# Mutating a minibinder against a Chloroflexota MoaD/ThiS family protein

The target was a MoaD/ThiS family protein from a Chloroflexota bacterium, and the starting binder was an 88-residue miniprotein.

Target sequence: MTPDVIATVRIRIRPYADFGRFFSAEPGQTCVVSIEEGATVGDLLEAHGIEASVRVTLGVNNQLAARETQLKDGDNLEVLAPMSGGSTQ

Starting binder: DKDIMVPFELPDAKDGYNDGYGVILIHAKDGKYTINLEYGDFPKEATATSLEEAKKKIEALIEQLKDYDEGFDEADEVLKKVKELLDQ

Predicted starting complex, target first:
């Protein structure tokens, strides 16, 4: 079954380290992408080639987030490599 | 409960680390604050039992990083952002 219309949300992404290559952005630079309403951070990452097995540290609107975190229109997403001695979601 | 996460960049880092970025993580629960400033092999942490103490300790950690790496141009902006997030 295919929906006739799918609403989208716009996400501002700031990838760090080598993650810029997945978003056509330099490390630390921001880009804007669109994704289906109701999508999670994990959905966005996989849509851009970052597989579920890749460990990341994630922030949404300056709060620690997880791949299961749902995205809303206008959210700011930060994607970092896992920090030494810290935790990931 | 709050899990504040503020990344920052040091593009001109002197210590041989090529990443040029770090993160400030703050977990606030029941009036207690756990603060982690993570940057390469220069990790720093602090705890606080009040908002005012937390702000002072974050200031001190940022000052220590500025002494460690003079390329931290974002220091004042990062500190301001962290304080604003803590006040929410």
């Amino acid at each position: 079954m295919t929906p006739d219309v799918i609403a989208t949300v716009r996400i501002r992404i700031r990838p760090y380290a080598d993650f810029g290559r997945f978003f056509s952005a330099e490390p630390g630079q921001t880009c804007v992408v669109s994704i289906e309403e109701g999508a999670t951070v994990g959905d966005l990452l996989e849509a851009h080639g970052i597989e579920a097995s890749v460990r990341v540290t994630l922030g949404v609107n300056n709060q620690l987030a997880a791949r299961e975190t749902q995205l809303k229109d206008g959210d700011n997403l930060e994607v970092l490599a896992p920090m030494s001695g810290g935790s990931t979601q | 409960d709050k899990d504040i996460m503020v990344p920052f960049e040091l593009p001109d880092a002197k210590d041989g680390y090529n990443d040029g970025y770090g993160v400030i993580l703050i977990h606030a629960k029941d009036g207690k604050y756990t603060i982690n400033l993570e940057y390469g092999d220069f990790p720093k942490e602090a705890t606080a039992t009040s908002l005012e103490e937390a702000k002072k300790k974050i200031e001190a950690l940022i000052e220590q990083l500025k002494d460690y790496d003079e390329g931290f141009d974002e220091a004042d902006e990062v500190l301001k952002k962290v304080k604003e997030l803590l006040d929410q």

The site ran from target Y16 and A17 across L80 and M83 to the stretch around G59, N62 and L64. The binder's first strand paired with the backbone of that stretch, while its second covered target L80 and M83. All structures, and all verdicts on whether a mutation helped, hurt or left binding alone, were computed rather than measured.

Mutations are named by binder position, and the starting binder was the first running best.

## M5Y+E9N+L85I

The design bearing M5Y+E9N+L85I was predicted to underperform the running best by far. It could not be placed reliably on the target, so its contacts were unknown. It had given up M5's packing against target G59, Q63, L64 and L80 and E9's salt bridge to target R14, but no single mutation could be blamed.

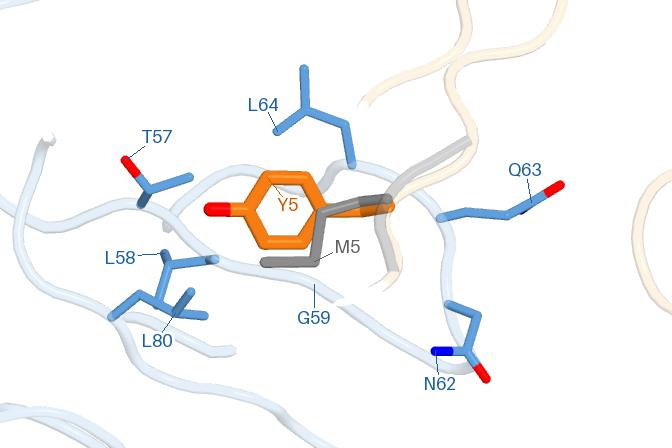
M5Y near target G59, N62, L64 and L80, with the old side chain gray, the new one orange and target residues blue. In every panel, a dashed line is a polar contact in that particular model; the discussion ignores those that don't recur across predictions.

## K2Y+F8I+E9Q

In the K2Y+F8I+E9Q variant, the modelled interaction was weakened. Positions 2 and 8 made little contact before or after. Neutral Q9 lost the salt bridge to target R14 and only grazed target Y16, where E9 had packed. That looser packing may have contributed, though it was not isolated.

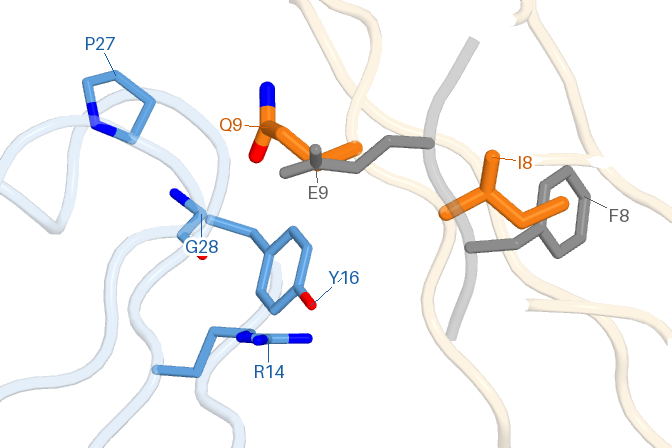
E9Q and F8I near target R14, Y16, P27 and G28.

## L85R

Predicted affinity fell after L85R. On the second helix, leucine had packed against target N62; arginine added a hydrogen bond there and a salt bridge to target E78. However, M5 lost a hydrogen bond to target N62, and E9 lost its salt bridge. The new polar contacts apparently did not repay the disturbance to the first strand.

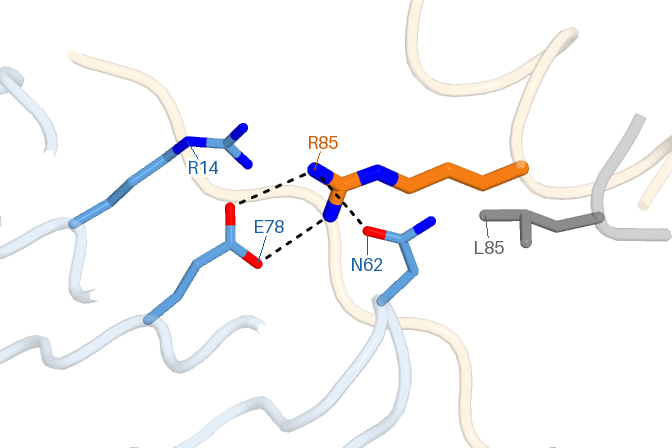
L85R near target R14, N62 and E78.

## D3N

The binder bearing D3N was predicted to outperform the running best and replaced it. Aspartate and asparagine made the same backbone hydrogen bond with target L64, so the contacts did not explain the gain. Removing a charge beside a hydrophobic residue may have eased burial.

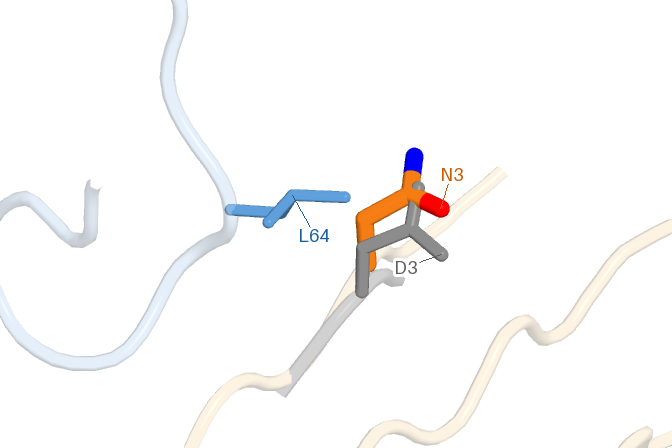
D3N beside target L64.

## P43H

With P43H, the computed interaction was preserved, and the mutation was not kept. Proline, on the fourth strand, had no stable target contact, and histidine only brushed target S84, probably too lightly to matter.

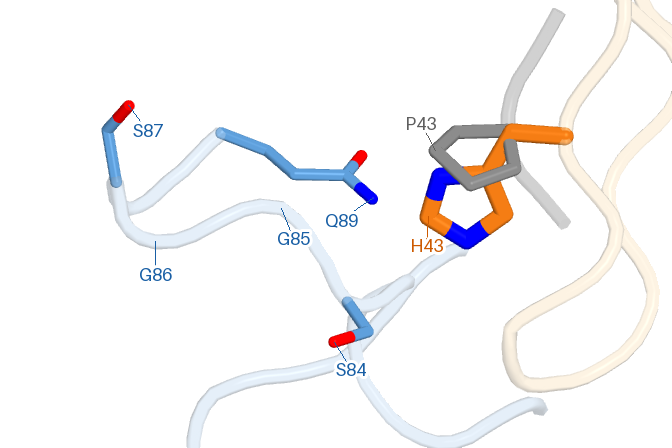
P43H near target S84, G85 and G86.

## M5A

Expected affinity dropped sharply after M5A. Alanine kept the backbone hydrogen bonding with target N62 but lost methionine's packing on target G59, Q63, L64 and L80. Binder P7 also came away from target L80. This single mutation suggested that strand pairing needed the support of a long nonpolar side chain.

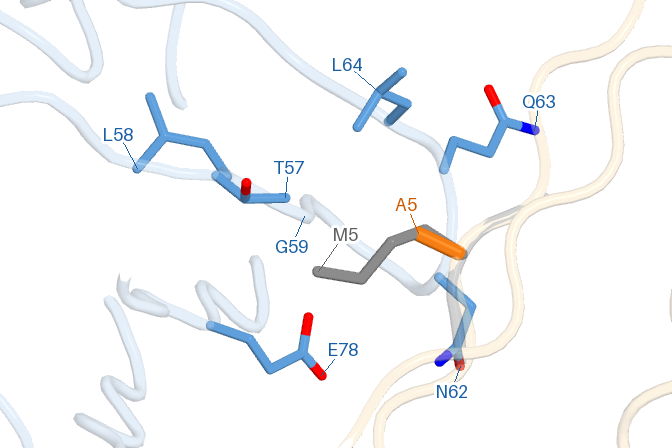
M5A near target G59, N62, Q63 and L64.

## M5T+G40H+K81V

The M5T+G40H+K81V design was predicted to fall far short of the running best, and no dependable complex emerged. G40 and K81 had contributed little contact. Given the alanine result, shortening M5 to threonine was the likeliest cause, though not a proven one.

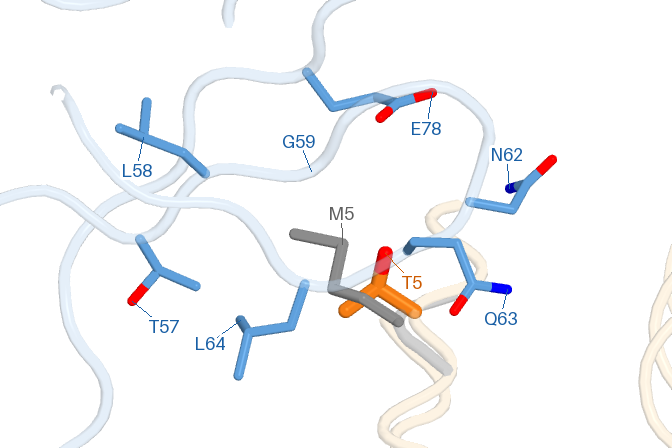
M5T near target G59, N62, Q63 and L64.

## E9I

In the E9I variant, modelled binding held steady, and the running best stayed. Isoleucine gave up the salt bridge to target R14 but packed on target Y16 and G28, while binder V23 gained contact with target L80. Nonpolar packing seemed able to stand in for the charge pair.

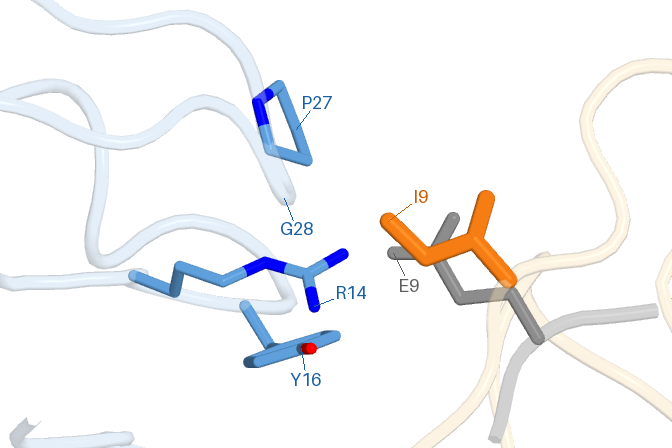
E9I near target R14, Y16 and G28.

## D41E

Predicted affinity was essentially unchanged after D41E, which was set aside. Neither acidic side chain held a contact with the target from this loop. Binder V23 again picked up target L80, without evident benefit.

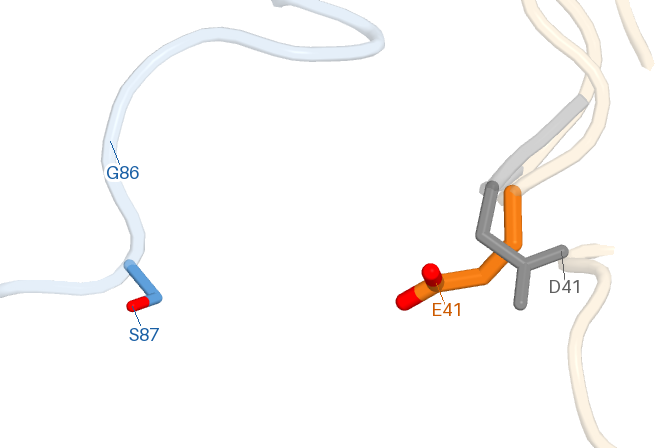
D41E near target G86 and S87.

## F8Q+Y21F+L85V

The binder bearing F8Q+Y21F+L85V was predicted to do much worse than the running best. Y21 had packed on target Y16, A17, L80 and M83, and L85 on target N62, while F8 had no lasting contact. Without a trustworthy binding pose, the loss could not be pinned on the missing hydroxyl, the shorter valine or an effect on the fold.

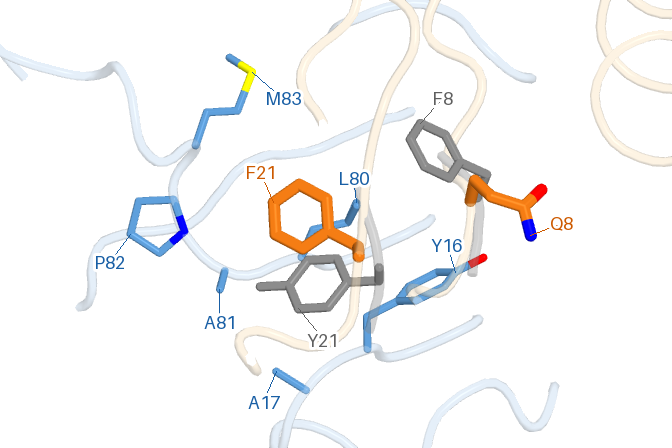
Y21F and F8Q near target Y16, A17, L80 and M83.

## G40F

With G40F, the computed interaction stayed about the same, so glycine was retained. The loop had not engaged the target at this position, and the new ring merely skimmed target M83. Hydrophobic bulk seemed of little use without a surface to settle against.

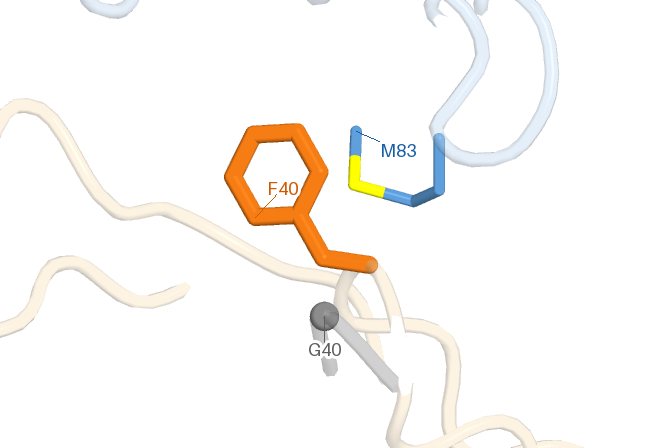
G40F near target M83.

## M5H+V23Y+L85S

Expected affinity was greatly reduced after M5H+V23Y+L85S. Histidine kept the strand pairing and packed on target L64 and L80, but no longer on G59 or Q63. Y23 still met target M83, yet binder Y21 and E38 lost it, and serine scarcely reached target N62. Packing had thinned in several places, any of which could have mattered.

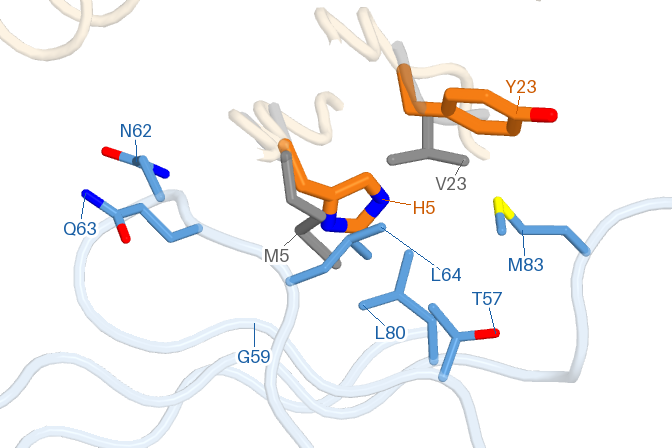
M5H and V23Y near target G59, L64, L80 and M83.

## I4H+G22Y+V23I

The I4H+G22Y+V23I design was predicted to trail the running best. H4 gained a hydrogen bond to target Q63, but Y22 found no stable contact, I23 only grazed target M83 where valine had packed, and M5 lost target L80. The bulkier second strand may have sat less well on this hydrophobic patch.

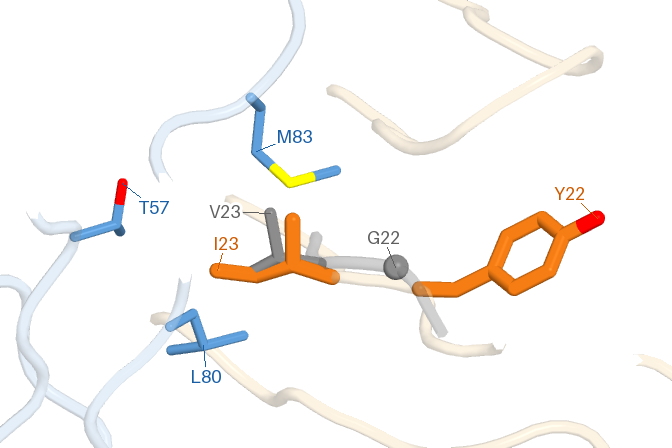
V23I and G22Y near target T57, L80 and M83.

## E9L+L25F+P43E

In the E9L+L25F+P43E variant, the modelled interaction was strengthened, and it became the running best, with D3N retained. L25 had hardly reached target L64, whereas phenylalanine packed on target T57, L64, M83, G85 and G86. Glycines leave backbone exposed, which can suit a flat ring. L9 traded the salt bridge for packing on target Y16 and G28, and E43 brushed target S84. Binder Y21 also gained a hydrogen bond to the backbone of target A81.

Similar contacts at positions 9 and 43 had earlier been neutral, so F25 was the probable source of the gain, although it was never tested alone.

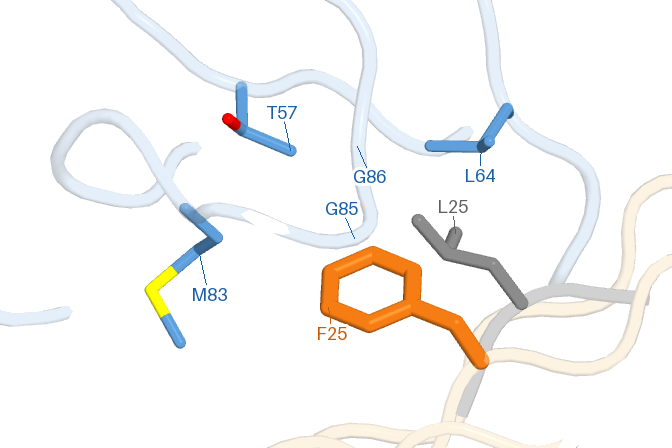
L25F near target T57, L64, M83, G85 and G86.

## P7Y+N18V+E43Q

Predicted affinity fell steeply after P7Y+N18V+E43Q, and the model gave no reliable complex. P7 had fitted against target Y16, E78 and L80, where tyrosine may have been too large. Valine also could not reproduce the side-chain hydrogen bonding of binder N18, which had bonded to target D18. Their effects were not separated.

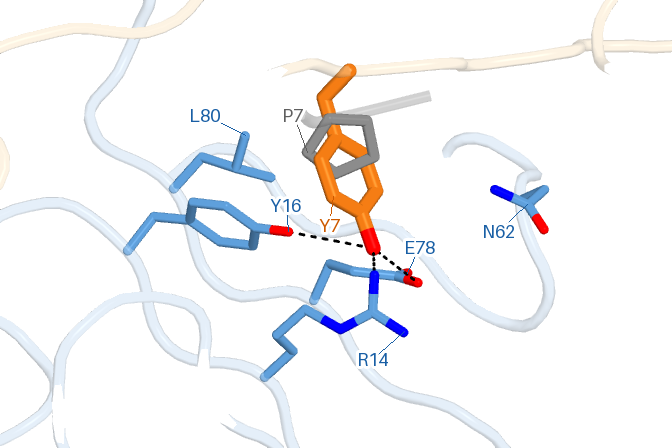
P7Y near target Y16, E78 and L80.

## M5F+V6K+F25H

The binder bearing M5F+V6K+F25H was predicted to perform far below the running best. F5 kept methionine's contacts and added target T57 and L58. However, K6 placed a positive charge near target R14, and the smaller, more polar H25 lost nearly all of phenylalanine's packing. Repulsion and lost coverage were both plausible costs.

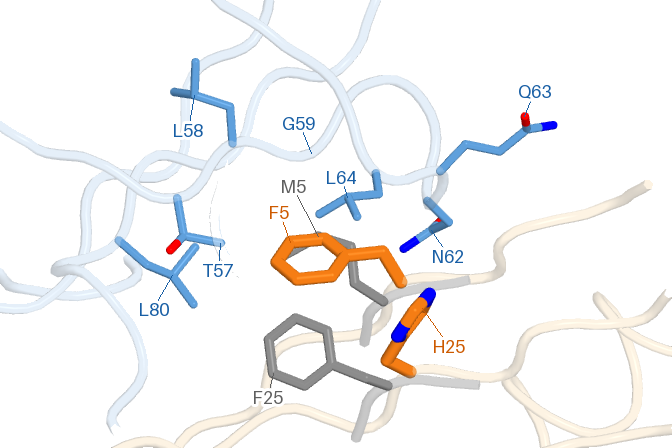
M5F and F25H near target T57, L58, L64 and L80.

## V23K

With V23K, the computed interaction weakened. Lysine still packed on target L80 but lost M83. M5 came off target G59, F25 came off target T57 and G85, and binder D19 lay close to the like-charged target D18. A long, charged side chain appeared to unsettle this nonpolar cluster.

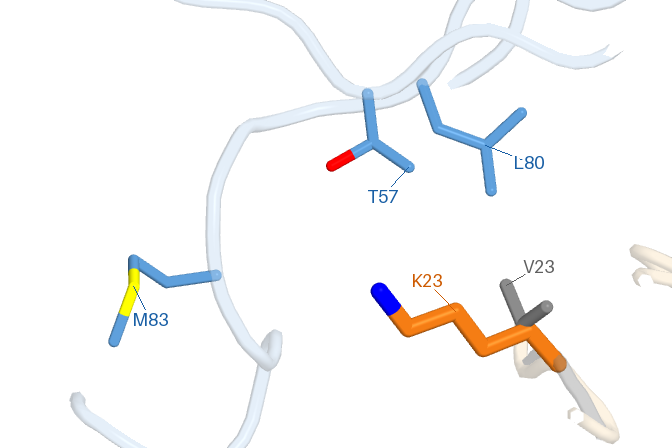
V23K near target T57, L80 and M83.

## I4P+M5F+V23I

Expected affinity was much lower after I4P+M5F+V23I. P4 remained marginal to the interface, I23 kept valine's contacts, and F5 again extended to target T57 and L58, while F25 lost target T57. The contacts explained little of so large a drop. The rings may have competed for space, or proline may have strained the strand.

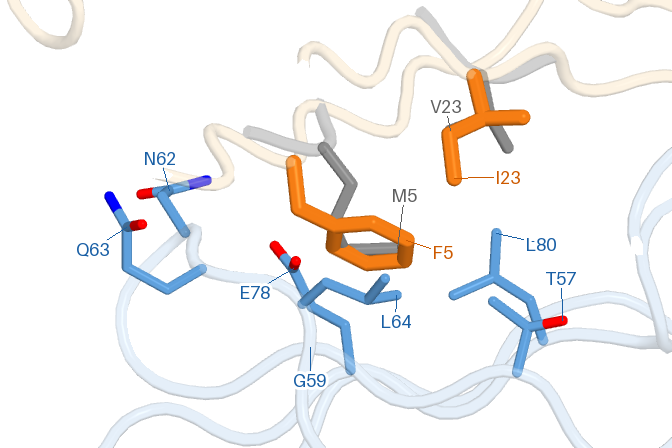
M5F and V23I near target T57, G59, L64 and L80.

## What the predictions favor at this site

The best design overall was D3N+E9L+L25F+P43E, predicted to bind far better than the start, with a confidently modelled interface.

Final binder: DKNIMVPFLLPDAKDGYNDGYGVIFIHAKDGKYTINLEYGDFEKEATATSLEEAKKKIEALIEQLKDYDEGFDEADEVLKKVKELLDQ

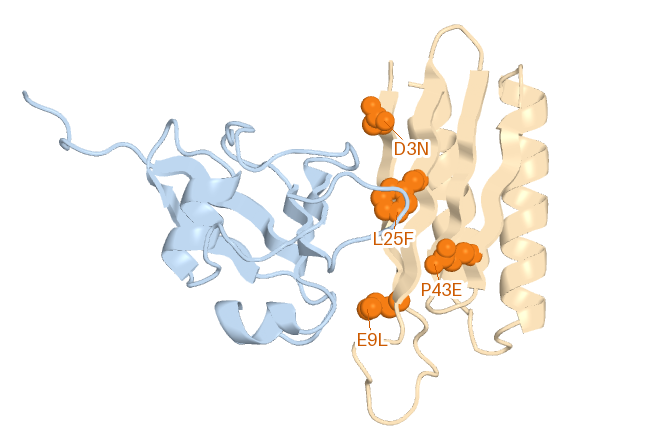
The final complex, with the target pale blue, the binder pale orange and side chains that differ from the start as orange spheres.

The predictions favored a first strand paired with target N62 and L64, carrying neutral asparagine at binder position 3, methionine at 5 and compact proline at 7. Every design that replaced M5 did far worse, although only alanine was tried alone. Position 9 accepted either glutamate or a branched nonpolar residue against target Y16.

On the second strand, they favored Y21, a small nonpolar V23 and an aromatic F25, together covering the surface around target L80 and M83 and reaching L64. Binder N18, E38 and L85 lined the rim, meeting target D18, M83 to G85, and N62 respectively. Single mutations at positions 40, 41 and 43 made little difference.

The predictions argued against shortening M5, putting lysine at 23 or arginine at 85 and, less certainly, adding bulk at 7 or positive charge near target R14. New polar contacts tended not to pay when they came at the expense of existing packing and strand pairing.